The target is a CopC domain-containing protein from Hyphomicrobiales.

Target sequence: MSRRIGLAFALSLAASQAFAHAHLKTASPADGATVAAPAEITLGFTEDLEAKLSSITVRDARGGVVSTAPAEAVPGDRKALKVRLKPVSAGTYTVEWAATSVDTHRVTGQYRFTVRP

Starting minibinder sequence: PTWEEELFAIFVQFGQESLEILEDAISEGRSPEELAEIAFLLIIQLIRILAGFWERNKEEIIRDLSQ

Computed backbone of the complex, before any changes:
């Protein structure tokens, strides 16, 4: 893992990078929000995605996975992904995402939200 | 960077990202049918990457191979 990251970084510096990477544009729940327990997470991006090559994992404060299935495309919106959650209790949750765009770039990120008591 | 260097970097980066995607899919417990579909989509993605590479570099490649 770590040796692959170092080599990929060095080779990426040699390649011309397109600026059209998928970026997280919208999130429901939003980063840092405190919300009632959601049944699903929806993420919107700046570019069309390959949903089957993308992922969303939601973890509770103990690291337990609370997302119940792989992320899916949102019907009618190629730039959005959603994932369903099992019933969740109050606490802080981490959303880990990987977005693979149709233009072949992959970007990862994470954020947190809180479920109110 | 030369087109040869770019081509090499494409295969290294694609290989690393493909492994990450497949490792994630396996850890999520996806069915063999879903894994086969993912593998097919990765092949299609490589074709798209190489087509873009050709469009950016074709004049240089032709010039270099015509010497």
């Amino acid at each position: 893992m770590s040796r692959r990251i170092g080599l990929a970084f060095a080779l990426s510096l040699a390649a011309s990078q397109a600026f059209a990477h998928a970026h997280l544009k919208t999130a429901s729940p939003a980063d840092g929000a405190t919300v009632a327990a959601p049944a699903e997470i929806t993420l919107g991006f700046t570019e069309d995605l390959e949903a089957k090559l993308s992922s969303i994992t939601v973890r509770d404060a103990r690291g337990g996975v609370v997302s119940t299935a792989p992320a899916e495309a949102v019907p009618g919106d190629r730039k959005a992904l959603k994932v369903r959650l099992k019933p969740v209790s109050a606490g802080t949750y981490t959303v880990e995402w990987a977005a693979t765009s149709v233009d072949t770039h992959r970007v990862t990120g994470q954020y947190r939200f809180t479920v109110r008591p | 960077p030369t087109w040869e260097e770019e081509l090499f970097a494409i295969f290294v980066q694609f290989g690393q990202e493909s492994l990450e995607i497949l490792e994630d899919a396996i850890s999520e417990g996806r069915s063999p049918e879903e894994l086969a579909e993912i593998a097919f989509l990765l092949i299609i993605q490589l074709i798209r990457i190489l087509a873009g590479f050709w469009e950016r570099n074709k004049e240089e490649i032709i010039r270099d191979l015509s010497q």

Every structure and outcome below is predicted by computation, and none has been measured.

## Candidate 1

Together, the binder substitutions E20->D and L41->F are predicted to destabilize the complex. In the starting design, E20 on helix 1 forms a salt bridge with target R106, and L41 on helix 2 rests against target K52 and L53. The variant cannot be placed reliably on the target, and neither substitution can be blamed alone.

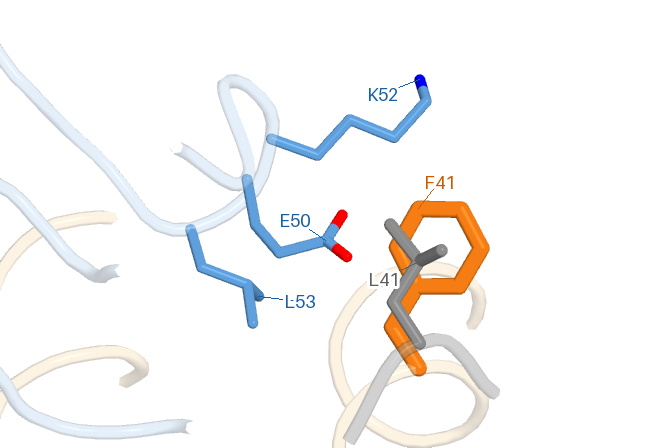
L41->F beside target E50, K52 and L53, with the old side chain in gray, the new one in orange and target residues in blue. The close-ups each come from a single predicted structure, whose polar contacts are dashed; the text counts only contacts that most of the models share.

## Candidate 2

R30->Y, also made on the starting design, is computed to be unfavorable. The arginine lies in the binder's loop, against target P70. The variant's binding position is too uncertain to show why tyrosine does worse.

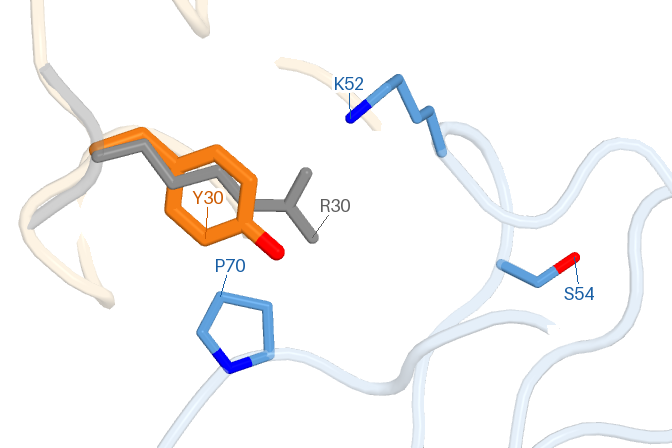
R30->Y laid onto the earlier pose, with target K52, S54 and P70.

## Candidate 3

E34->D is predicted to stabilize the complex greatly. The glutamate on helix 2 has no consistent partner, whereas aspartate forms a salt bridge with target K52. The binder shifts, and its I38 replaces L41 against that lysine. Since both acids carry the same charge, the shorter one probably positions it better. This becomes the best design so far.

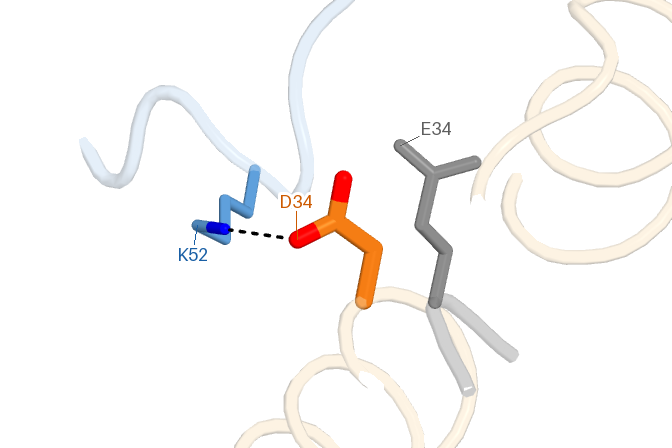
E34->D with target K52.

## Candidate 4

Adding L42->F and I49->F is computed to be strongly unfavorable. Both helix 2 positions keep their target partners, L53 and T104 respectively. However, the binder moves: L41 replaces I38 against target K52, and binder R30 hydrogen bonds to that lysine's backbone. One or both rings may be too bulky for the earlier fit.

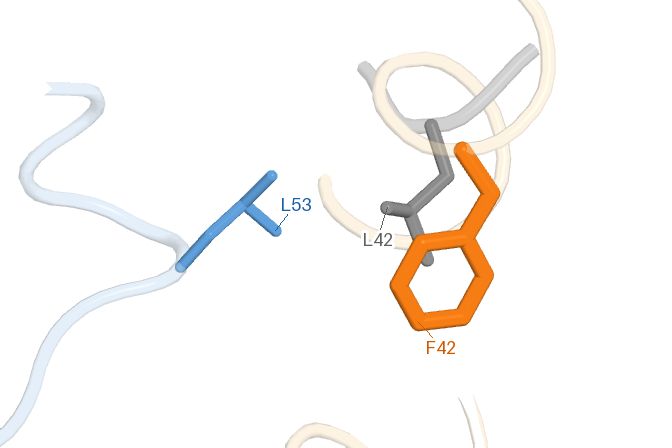
L42->F with target L53.

## Candidate 5

The pair Q13->I and E17->I is predicted to destabilize the complex. On helix 1, position 13 goes from grazing target Q17 to lying against target A10, while position 17 stays on target R106. Binder R48 loses touch with target T104. Removing a negative charge beside R106 may contribute, though the two substitutions are not tested separately.

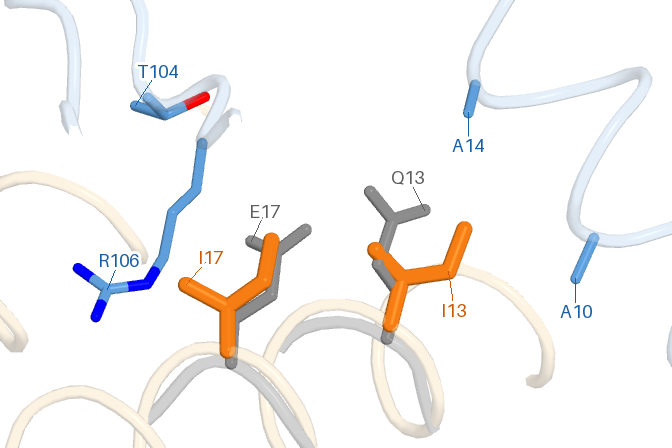
Q13->I and E17->I with target A10, A14, T104 and R106, the old binder laid onto the new pose.

## Candidate 6

R48->K combined with I49->K is computed to be strongly favorable. K48 preserves the arginine's hydrogen bond to the backbone of target V102 and its contact with target T104. K49 leans on T104 as isoleucine does and adds a hydrogen bond to its backbone. The pose also changes, with binder L41 replacing I38 against target K52.

Lysine offers a hydrocarbon stem for packing and an amine for hydrogen bonding, which plausibly suits this accessible stretch of target backbone, though the credit belongs to the pair. Both lysines join D34 in the best design so far.

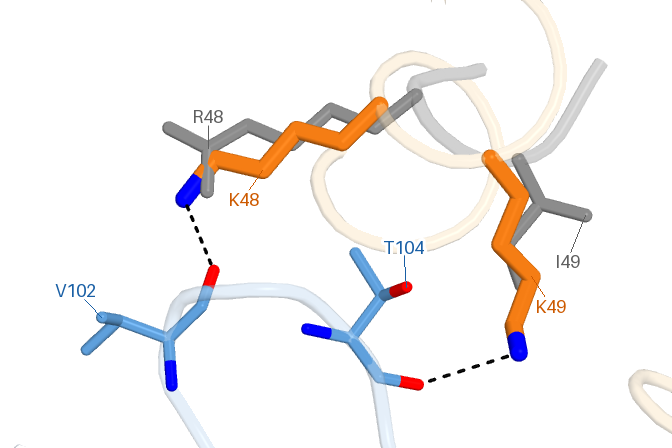
R48->K and I49->K with target V102 and T104.

## Candidate 7

Q45->R is predicted to destabilize the complex. The glutamine on helix 2 touches target L53 and T104 and hydrogen bonds to the backbone of target S101. Arginine bonds to the backbones of S101 and T104 but gives up the packing. As the binder shifts, its Q13 and E17 gain hydrogen bonds to target H105 and the R106 backbone, while its K48 lets go of target V102 and T104. The new bonds apparently do not repay these losses.

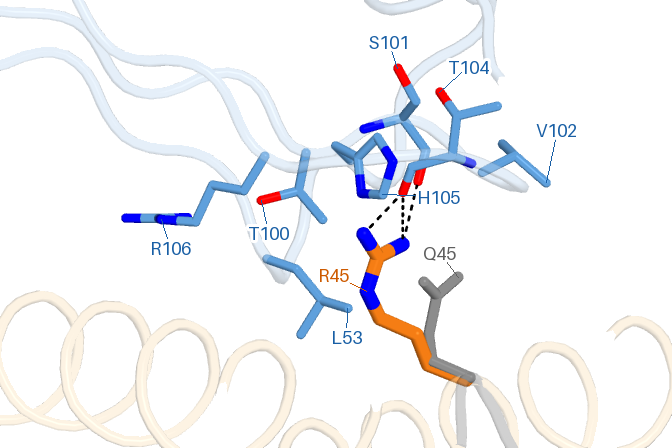
Q45->R near target L53, S101, V102 and T104, the old binder laid onto the new pose.

## Candidate 8

At the same position, Q45->S is computed to be unfavorable. Serine only brushes target T104, losing both the contact with target L53 and the hydrogen bond to target S101. It is probably too short to span these partners.

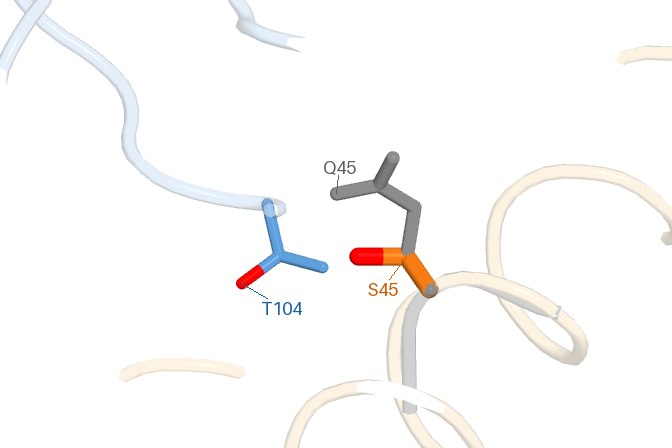
Q45->S with target T104, the old binder laid onto the new pose.

## Candidate 9

I21->Y is predicted to destabilize the complex severely. The isoleucine on helix 1 nestles against target L53 and R106. A large ring may not fit there, but the variant has no dependable pose from which to judge.

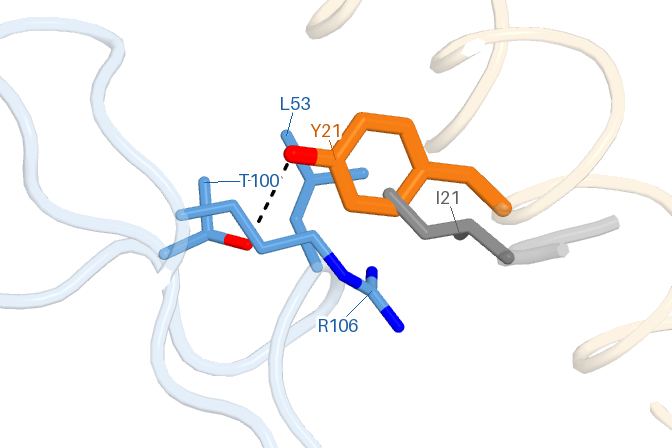
I21->Y with target L53, T100 and R106.

## Candidate 10

For Q45->K, the computed effect is strongly unfavorable. Lysine hydrogen bonds to the backbones of target S101 and T104, and lies against target V102 instead of L53 and T104. In the shifted pose, binder E17 and D24 gain polar contacts with target R106, and D24 also with target S55. Meanwhile binder K48 leaves V102 and T104, and L41 leaves target K52. All three replacements for Q45 lose its L53 contact, suggesting that glutamine is valuable for packing and hydrogen bonding at once.

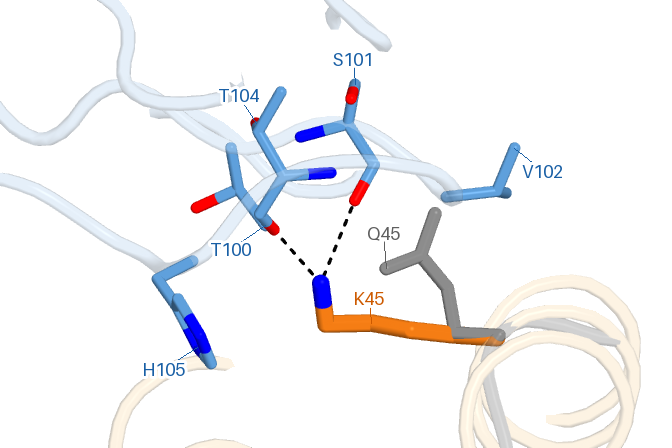
Q45->K near target S101, V102 and T104, the old binder laid onto the new pose.

## Candidate 11

With E20->A and E28->R, predicted stability is essentially unchanged. Alanine gives up the salt bridge to target R106. Position 28, which only skims target P70 as glutamate, now hydrogen bonds to target T57 and the backbone of target I56. Binder L41 also loses target K52. Gains and losses may cancel, and the pair is not carried forward.

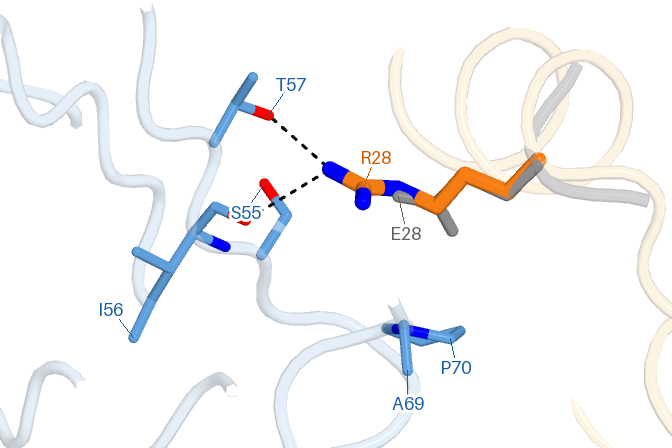
E28->R near target I56, T57 and P70.

## Candidate 12

Making E20->Y and R30->Y together is computed to be unfavorable. Y20 cannot form the salt bridge with target R106 and scarcely reaches it. Y30 stays against target P70 and removes a positive charge near target K52, but the binder shifts and its D34 loses the salt bridge to that lysine. The broken charge pairs may outweigh any relief from repulsion.

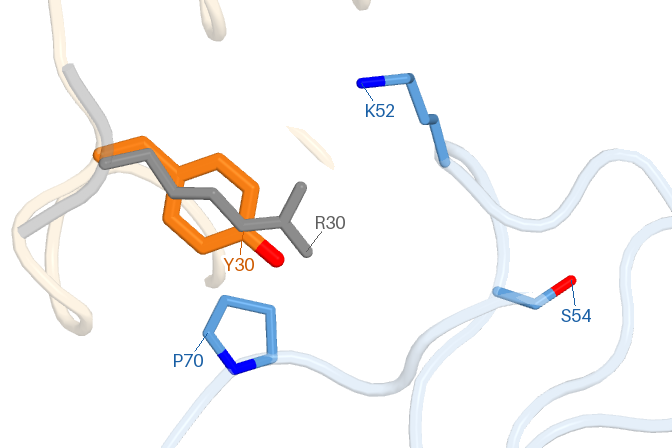
R30->Y with target K52, S54 and P70.

## Candidate 13

I38->F is predicted to destabilize the complex substantially. Isoleucine on helix 2 sits against target L53, whereas phenylalanine lies on target K52. The pose changes so that binder R30 is no longer near K52 and the salt bridge from binder D34 breaks. The ring seems to fit poorly beside L53, disturbing its neighbors.

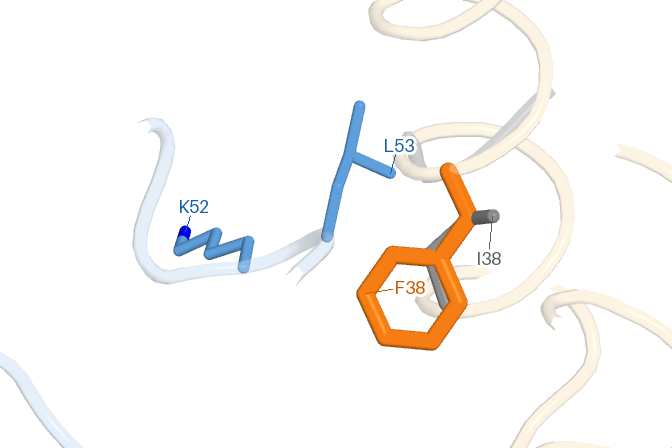
I38->F with target K52 and L53, the old binder laid onto the new pose.

## Candidate 14

Q16->R is computed to be about neutral. Neither side chain at this helix 1 position makes lasting contact with the target, which likely explains why the added charge matters little. Q16 stays.

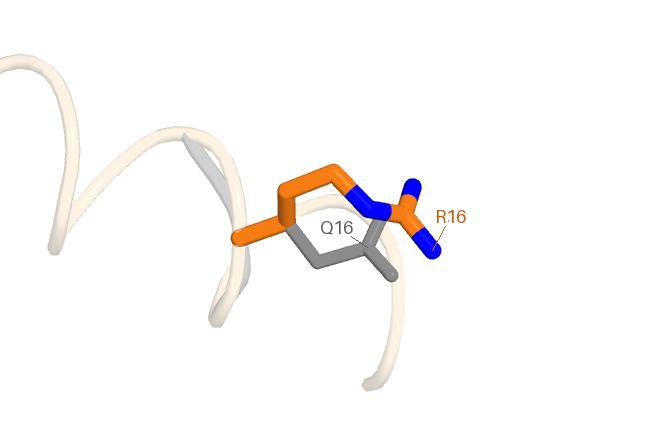
Q16->R, the old binder laid onto the new pose, with no target residue near enough to draw.

## Candidate 15

A large destabilization is predicted for I21->Q. Glutamine still touches target L53 and R106 and even adds a hydrogen bond to R106, so the contacts alone do not explain the result. Burying an amide costs interactions with water. Taken with the tyrosine variant, this suggests that the site prefers a compact, nonpolar side chain.

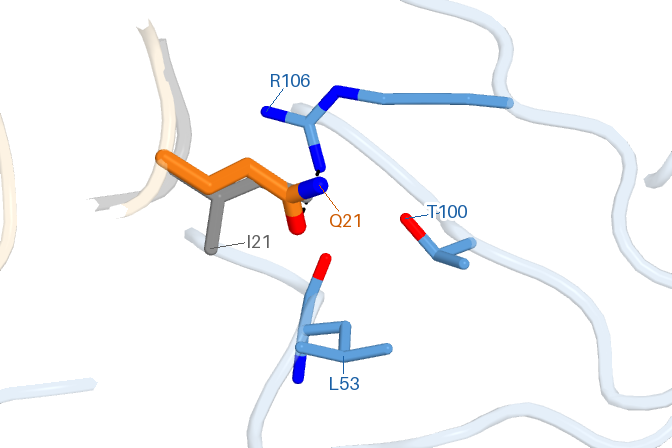
I21->Q with target L53, T100 and R106.

## Candidate 16

D34->W leaves the predicted stability about where it is. Tryptophan trades the salt bridge with target K52 for packing against K52 and target P70, and in the shifted pose binder R30 is no longer close to the lysine. Either way of engaging K52 appears to serve. The best design so far keeps D34.

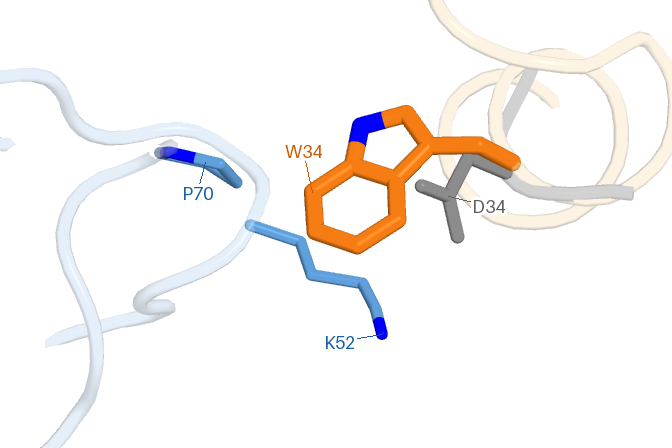
D34->W with target K52 and P70, the old binder laid onto the new pose.

## Candidate 17

D24->K is predicted to stabilize the complex. In the best design so far, this helix 1 aspartate has no stable partner. Lysine lies against target S55 and hydrogen bonds to target T57, probably because its length lets it reach along these small polar strand residues. The substitution is kept.

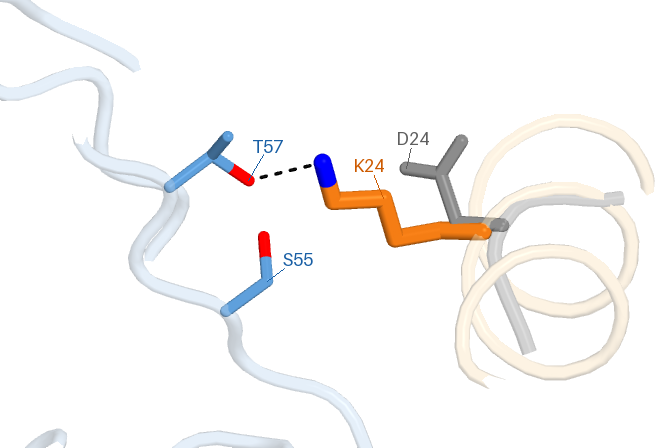
D24->K with target S55 and T57.

## Final design

Candidate 17 is the best overall. It carries D24->K, E34->D, R48->K and I49->K, and is predicted to form a much more stable complex than the starting design, with a confidently modelled interface.

Final sequence: PTWEEELFAIFVQFGQESLEILEKAISEGRSPEDLAEIAFLLIIQLIKKLAGFWERNKEEIIRDLSQ

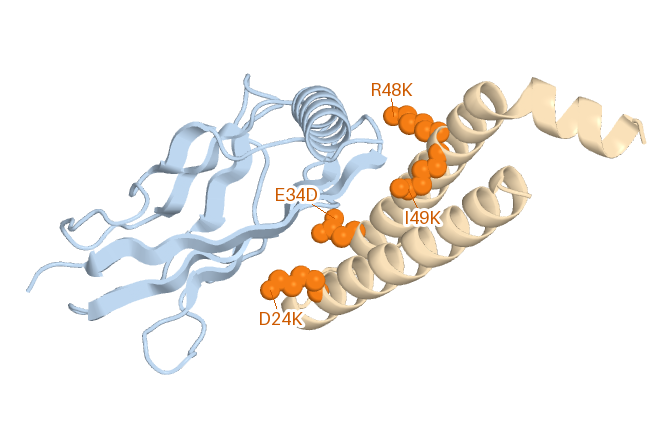
The final complex, with the target in pale blue, the binder in pale orange and side chains that differ from the start as orange spheres.

## What this target wants

The predictions favor aliphatic side chains around target L53, supplied by binder I21, I38, L41 and L42. Beside them, target K52 is met by the binder's acidic D34 and E37, although tryptophan packing does about as well at position 34.

Along target S101, V102 and T104, the preference is for side chains that both pack and hydrogen bond to backbone: glutamine at binder position 45, with lysines at 48 and 49. On helix 1, a long donor such as K24 suits target S55 and T57. Binder E17 and E20 meet target R106, though their individual value is untested.

The predictions argue against tyrosine or glutamine at binder position 21, tyrosine at 30, phenylalanine at 38, and arginine, lysine or serine at 45. Phenylalanine at 41, 42 or 49 is also suspect, but appears only in paired substitutions. Extra hydrogen bonds do not seem worthwhile when they cost nonpolar packing around target L53.